Side-chain changes in a minibinder against a Hymenobacter thioredoxin domain-containing protein

The target is a thioredoxin domain-containing protein from Hymenobacter.

Target sequence, possibly a single domain: MKIIDTNDEGLRTLIHDYPRVLAKFTSSNCPICELLAPPFERFALDTTYQTTAFLRLDASENPVARKMMDTKVAPFFVSYCRGQLVECDTLRTEEEVLQMLRQLQGCTDTAAVPV

Starting binder sequence: MSERERERLEKEIIRRVIERFYRGRLSPDDEEDVEELVDEMYDLFRDDFEEDGEEMSEEEIEEFLENFLYIAGIGGVRKAREFIEKIR

The predicted pose of the binder on its target:
């Protein structure tokens, strides 16, 4: 699935449109955001995660996303299971992103959401 | 108005938003979590209540608080508290 560039309003809606959502909050002057952009795109296109929506928000333009980070720095990742926030943190490596993704994949309902 | 009185009034705005947002999902067992969430959101949003010329209107601050709860707190008061603890 293509990465969805979105904003505070879109985030409110999109976390309910997909069974799992992983959002990446970025900022200007963020070398780690740039480092993680290719693996984030690769994960989004991986069929393993085809029911997970991958979102990207610029925190400098999105006050609620910025407030969600509080004193943390970009890139800040937030995961949602069925519209409910599961995990959040600043992540610095592809492996850390993958770990958050694996945790998120444990968000089955045993009740996998059918199409 | 004293700083203490202003804080009390601003926390009442936050409480009103919390109670409105979670309407129908609160029980008496949630009272302590609601009180703590009020305090925690006040600390998180205190700079957004400033009255010295660049503050949001009451409607604007309530919308900002509601948007935060939609994004971070939809899972319940306890989940909202867990999130705030994690980012602080």
């Amino acid at each position: 699935m293509k990465i969805i560039d979105t904003n505070d309003e879109g985030l409110r809606t999109l976390i309910h449109d997909y069974p799992r959502v992983l959002a990446k909050f970025t900022s200007s002057n963020c070398p780690i955001c740039e480092l993680l952009a290719p693996p984030f795109e690769r994960f989004a296109l991986d069929t393993t995660y085809q029911t997970t929506a991958f979102l990207r928000l610029d925190a400098s333009e999105n006050p609620v996303a910025r407030k969600m980070m509080d004193t943390k720095v970009a890139p800040f990742f937030v995961s949602y299971c069925r519209g409910q926030l599961v995990e959040c943190d600043t992540l610095r490596t592809e492996e850390e992103v993958l770990q958050m993704l694996r945790q998120l994949q444990g968000c089955t309902d045993t009740a996998a959401v059918p199409v | 108005m004293s700083e203490r009185e202003r804080e009390r009034l601003e926390k009442e705005i936050i409480r009103r938003v919390i109670e409105r947002f979670y309407r129908g999902r609160l029980s008496p067992d949630d009272e302590e979590d609601v009180e703590e969430l009020v305090d925690e959101m006040y600390d998180l949003f205190r700079d957004d209540f400033e009255e010295d010329g660049e503050e949001m209107s009451e409607e604007e601050i309530e919308e900002f608080l509601e948007n935060f709860l939609y994004i971070a707190g939809i899972g319940g008061v306890r989940k909202a508290r867990e999130f705030i603890e994690k980012i602080r």

Every structure and outcome here is a computed prediction, with nothing measured in a laboratory.

The starting binder is the reference, the best design so far, and a change is carried forward only if it improves on the reference. After a change of L to I at position 44, the binder is predicted to show a large loss in affinity. L44, in the binder's second helix, lies against target K67 and D70 and makes a backbone hydrogen bond to K67. The mutant has no reliable binding pose, perhaps because isoleucine branches close to the backbone and fits less well.

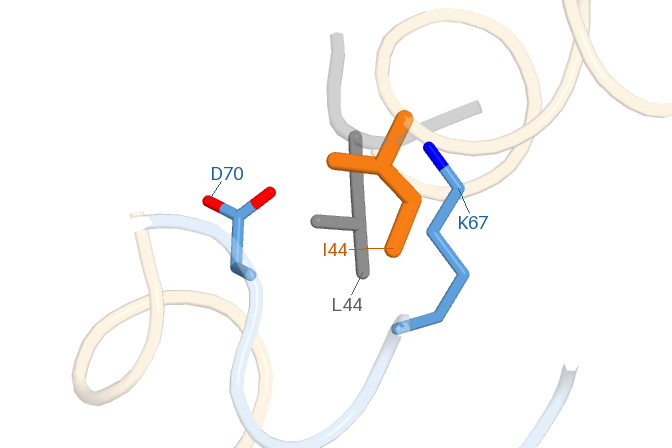
L to I at position 44, with the old side chain in gray, the new one in orange, and target K67 and D70 in blue. The close-ups each come from a single predicted structure, whose polar contacts are dashed; a bond that most other predictions lack is treated as absent in the text.

The mutant with Y to F at position 70 is a weaker predicted binder than the reference. Y70, in the binder's third helix, rests against target R12. Only a hydroxyl is removed, which suggests that a polar group helps here, although the mutant's placement is uncertain.

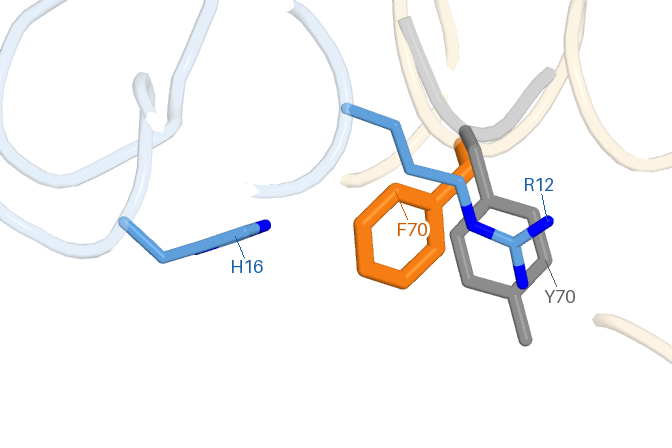
Y to F at position 70, with target R12 and H16.

Changing F to Q at position 64 is computed to be strongly destabilizing for binding. This third-helix ring covers target P63, V64 and K67. Polar glutamine probably cannot replace that broad nonpolar surface, and no dependable pose emerges.

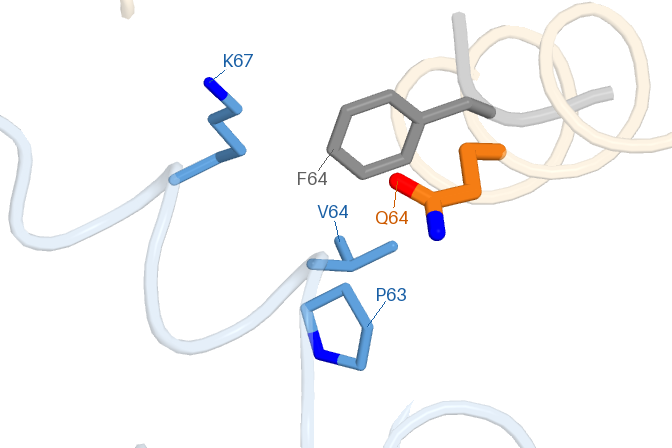
F to Q at position 64, with target P63, V64 and K67.

With A to K at position 72, affinity is expected to fall far below that of the reference. A72, in the binder's third helix, has no consistent target contact, and the mutant cannot be placed reliably, so contacts do not explain the loss. There may be no room for a long, charged side chain.

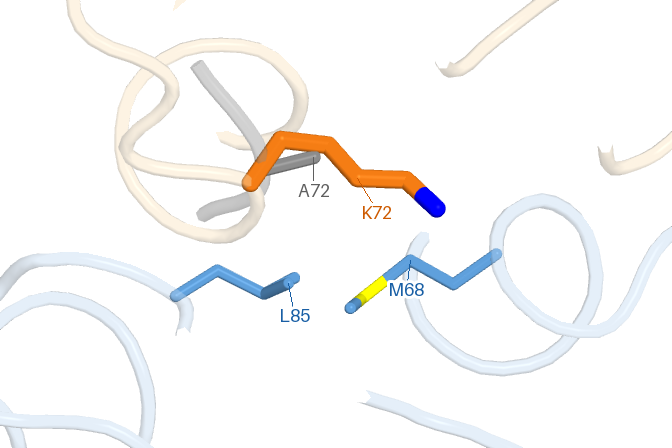
A to K at position 72, with target M68 and L85.

The mutant carrying F to Y at position 45 is modelled as a much weaker binder. The second-helix phenylalanine lies against target K67. The added hydroxyl may be hard to accommodate, but the mutant's pose is too uncertain to show this.

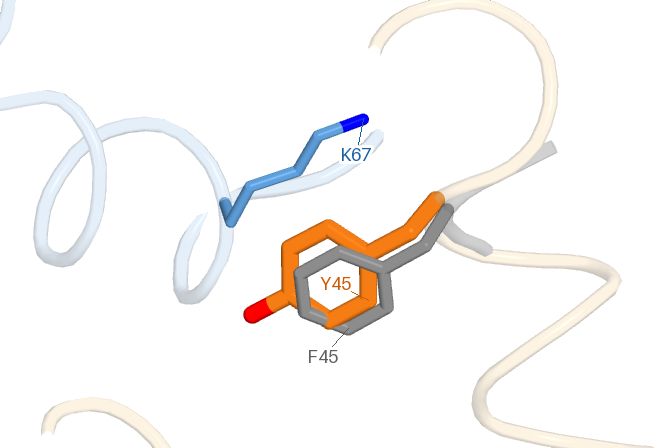
F to Y at position 45, with target K67.

For F to Q at position 45 together with A to R at position 72, the prediction is a large destabilization of binding. The pair removes the ring beside target K67 and again puts a long, charged residue at binder position 72. No trustworthy pose results, and the two effects cannot be separated.

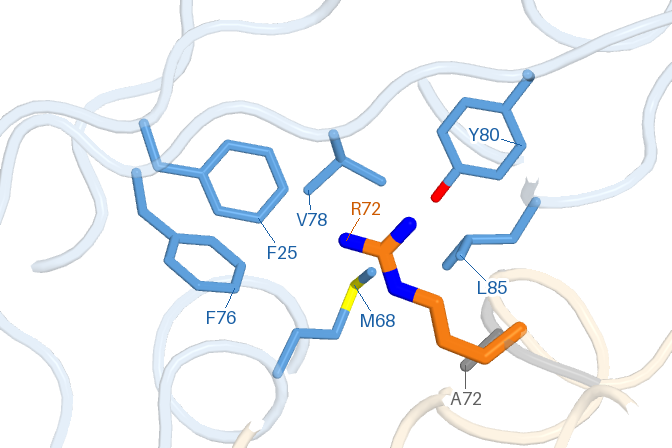
A to R at position 72, overlaid on the reference pose, with target F25, M68, F76, V78, Y80 and L85.

After Y to L at position 70 and I to S at position 74, the binder is predicted to lose affinity. In the reference, binder Y70 meets target R12, and the loop residue I74 meets target H16. Both replacements are smaller and may cover less surface, though their contacts are unresolved.

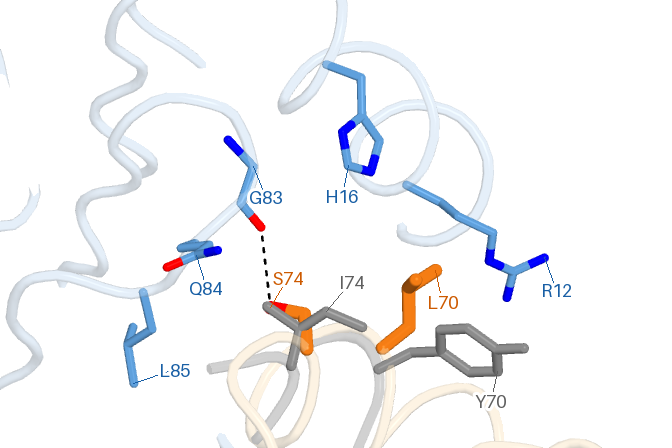
Y to L at position 70 and I to S at position 74, with target R12, H16 and G83 to L85.

The mutant combining N to D at position 67 with Y to R at position 70 is a much stronger predicted binder. At binder position 67, in the third helix, a hydrogen bond to target R12 becomes a salt bridge. Binder R70 lies against R12 as the tyrosine did, despite their like charges. The salt bridge is a plausible source of the gain, but neither change is tested alone. Both are kept in the new reference.

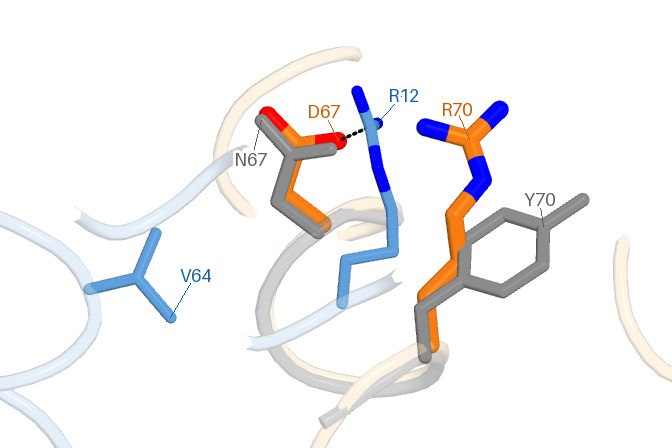
N to D at position 67 and Y to R at position 70, with target R12 and V64.

On this reference, L to I at position 44 is computed to destabilize binding greatly. Isoleucine keeps the backbone hydrogen bond and the packing with target K67 but loses contact with target D70. As the two side chains are isomers, the loss points to shape.

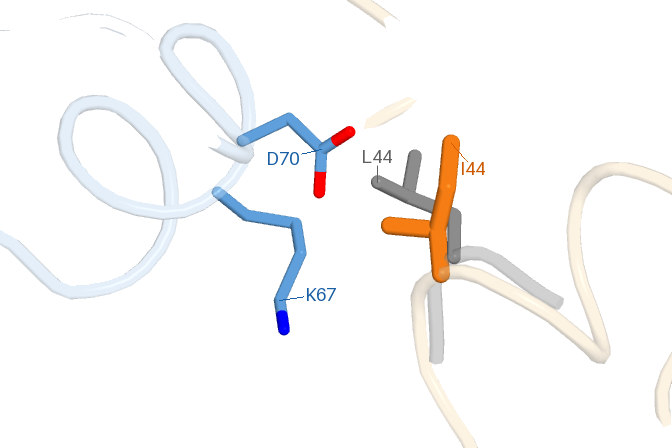
L to I at position 44, with target K67 and D70.

After F to W at position 83, a large drop in affinity is expected. In the binder's fourth helix, either ring touches target M68, L85 and C88, so the contacts leave the result unexplained. Tryptophan may be too bulky to sit well on this hydrophobic patch.

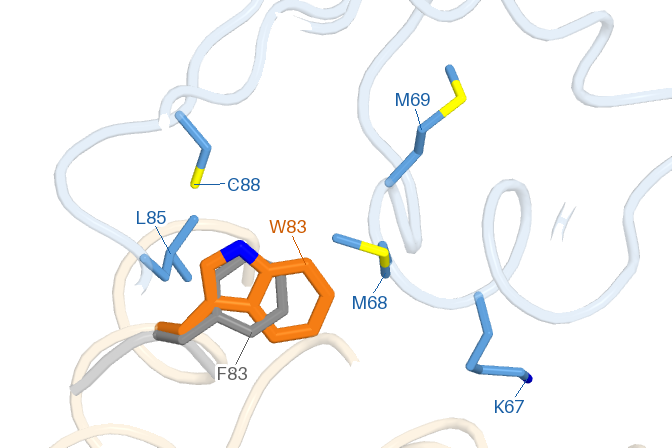
F to W at position 83, with target M68, L85 and C88.

With F to L at position 21 and I to M at position 87, the mutant is modelled as a weaker binder than the reference. Position 21, in the binder's first helix, has no lasting target contact before or after. In its fourth helix, M87 retains the isoleucine's contacts with target M68 and D70 but loses target F76. Either that loss or altered packing within the binder could be responsible.

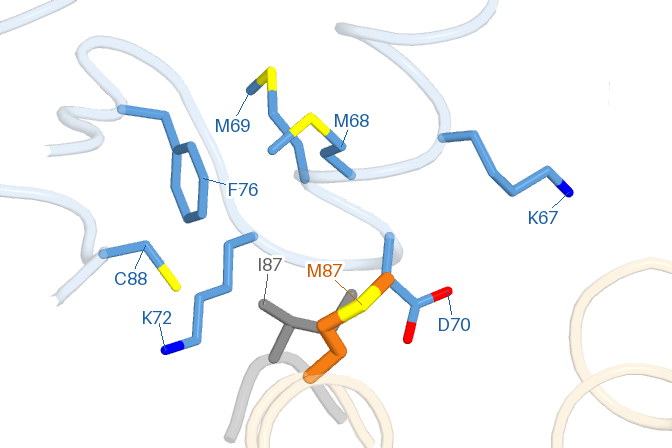
I to M at position 87, with target M68, D70 and F76.

Changing K to A at position 86 is predicted to be strongly destabilizing for binding. This fourth-helix lysine forms a salt bridge with target E87 and leans on target C88. Alanine has neither its charge nor its reach, and the mutant finds no convincing pose.

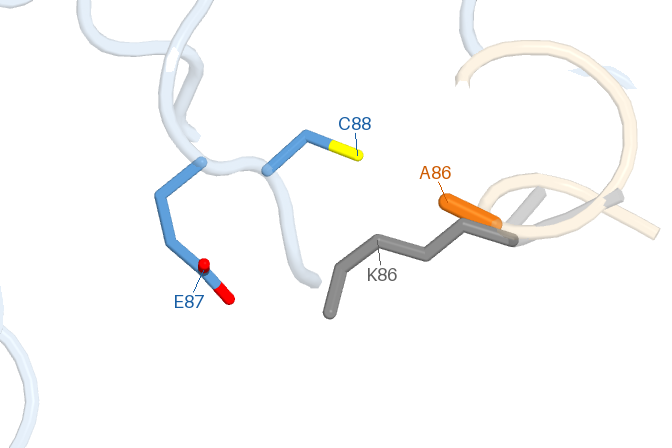
K to A at position 86, overlaid on the reference pose, with target E87 and C88.

After F to M at position 45, computed affinity falls sharply. Methionine still touches target K67, and binder F68 even gains contact with target V64, so the contacts alone do not account for it. A flexible chain may support this region less well than a rigid ring.

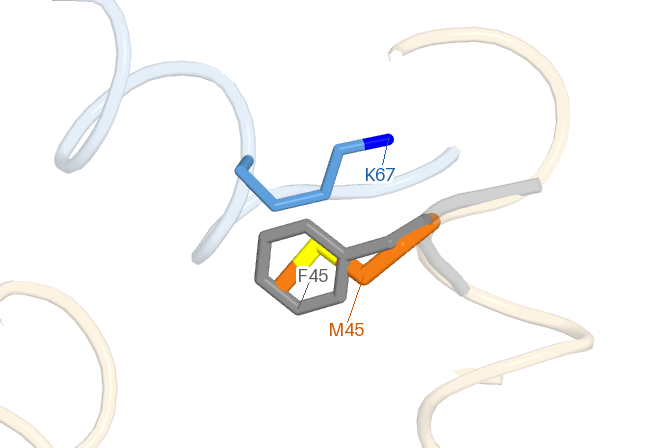
F to M at position 45, with target K67.

The mutant with F to N at position 64 and D to Y at position 67 is expected to bind far more weakly. Asparagine gives up the ring's contacts with target P63, V64 and K67. Tyrosine trades the salt bridge to target R12 for packing against target D8 and V64 and a hydrogen bond to target E9. The bridge from binder K86 to target E87 also disappears, and the new contacts apparently cannot compensate.

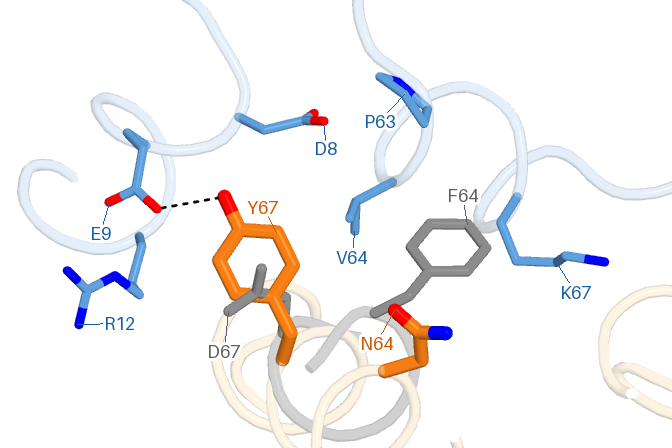
F to N at position 64 and D to Y at position 67, with target D8, E9, R12, P63, V64 and K67.

For K to E at position 86, the predicted effect on binding is destabilizing. Reversing the charge removes the salt bridge with target E87, but contact with target C88 survives, and binder I74 picks up target H16. The loss is milder than with alanine, suggesting that side-chain length matters as well as charge.

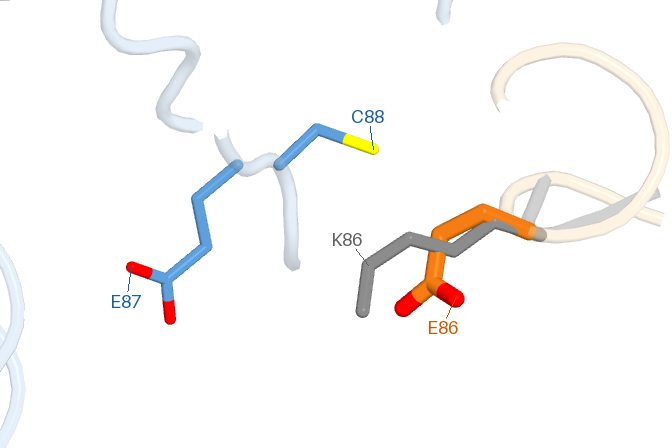
K to E at position 86, with target E87 and C88.

After D to Y at position 67 and R to W at position 88, the binder is predicted to show a large loss in affinity. Binder D67 pairs with target R12, whereas the terminal R88 only grazes target D70. Losing the salt bridge is a likely cause, but with paired changes and an uncertain pose, tryptophan may also contribute.

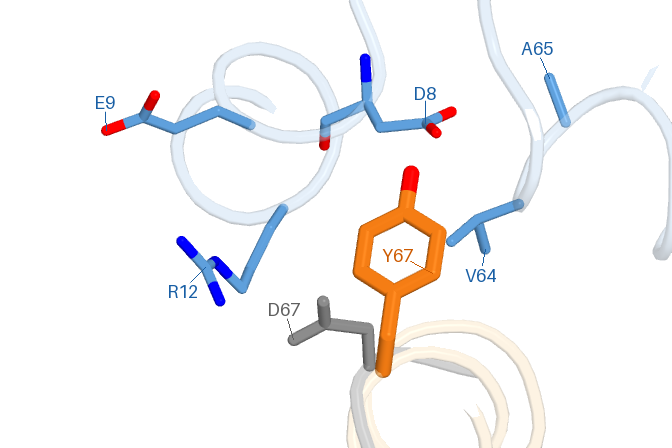
D to Y at position 67, overlaid on the reference pose, with target D8, E9, R12 and V64.

The mutant with I to L at position 71 is a much stronger predicted binder and becomes the reference. In the third helix, both residues nestle among target L11, R12, V64 and M68 and make a backbone hydrogen bond to target Y80. These unchanged partners do not explain the gain, although binder D67 now also packs against target R12. Leucine may fit the site more closely or better support the helix.

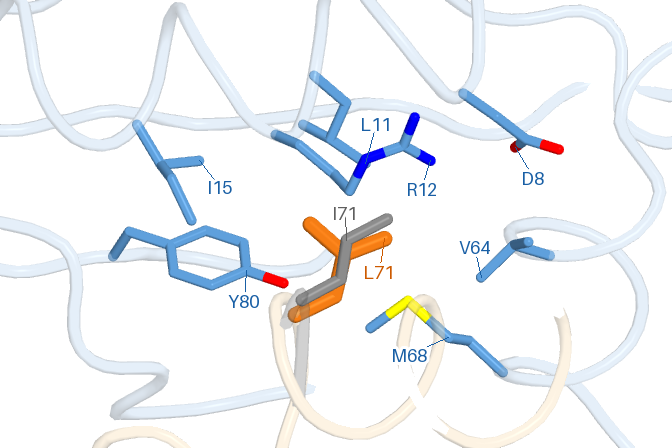
I to L at position 71, with target L11, R12, V64, M68 and Y80.

This is the best design overall, carrying N to D at position 67, Y to R at position 70 and I to L at position 71. Its interface is modelled with confidence, and it is predicted to bind far better than the starting binder.

Final binder sequence: MSERERERLEKEIIRRVIERFYRGRLSPDDEEDVEELVDEMYDLFRDDFEEDGEEMSEEEIEEFLEDFLRLAGIGGVRKAREFIEKIR

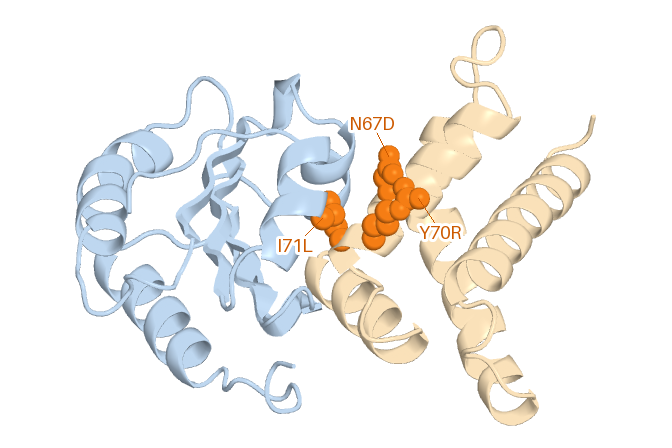
The whole final complex, with the target in pale blue, the binder in pale orange, and the side chains that differ from the start as orange spheres.

Against this target, the predictions favor closely fitted hydrophobic side chains flanked by salt bridges. Around target R12, they favor aspartate at binder position 67 together with arginine at 70, and leucine at 71. Around target K67, they favor leucine at binder position 44 and phenylalanine at 45 and 64, while binder D48 and F68 also make contact but remain untested. The fourth helix does best with phenylalanine at 83 against target M68, L85 and C88, lysine at 86 opposite target E87 and, less certainly, isoleucine at 87.

The predictions argue against isoleucine at binder position 44, tyrosine or methionine at 45, polar amides at 64, long positive side chains at 72, tryptophan at 83, and giving up the salt bridges at 67 or 86. Even conservative changes need checking at each site, since leucine far outperforms its isomer isoleucine in predicted binding at both 44 and 71.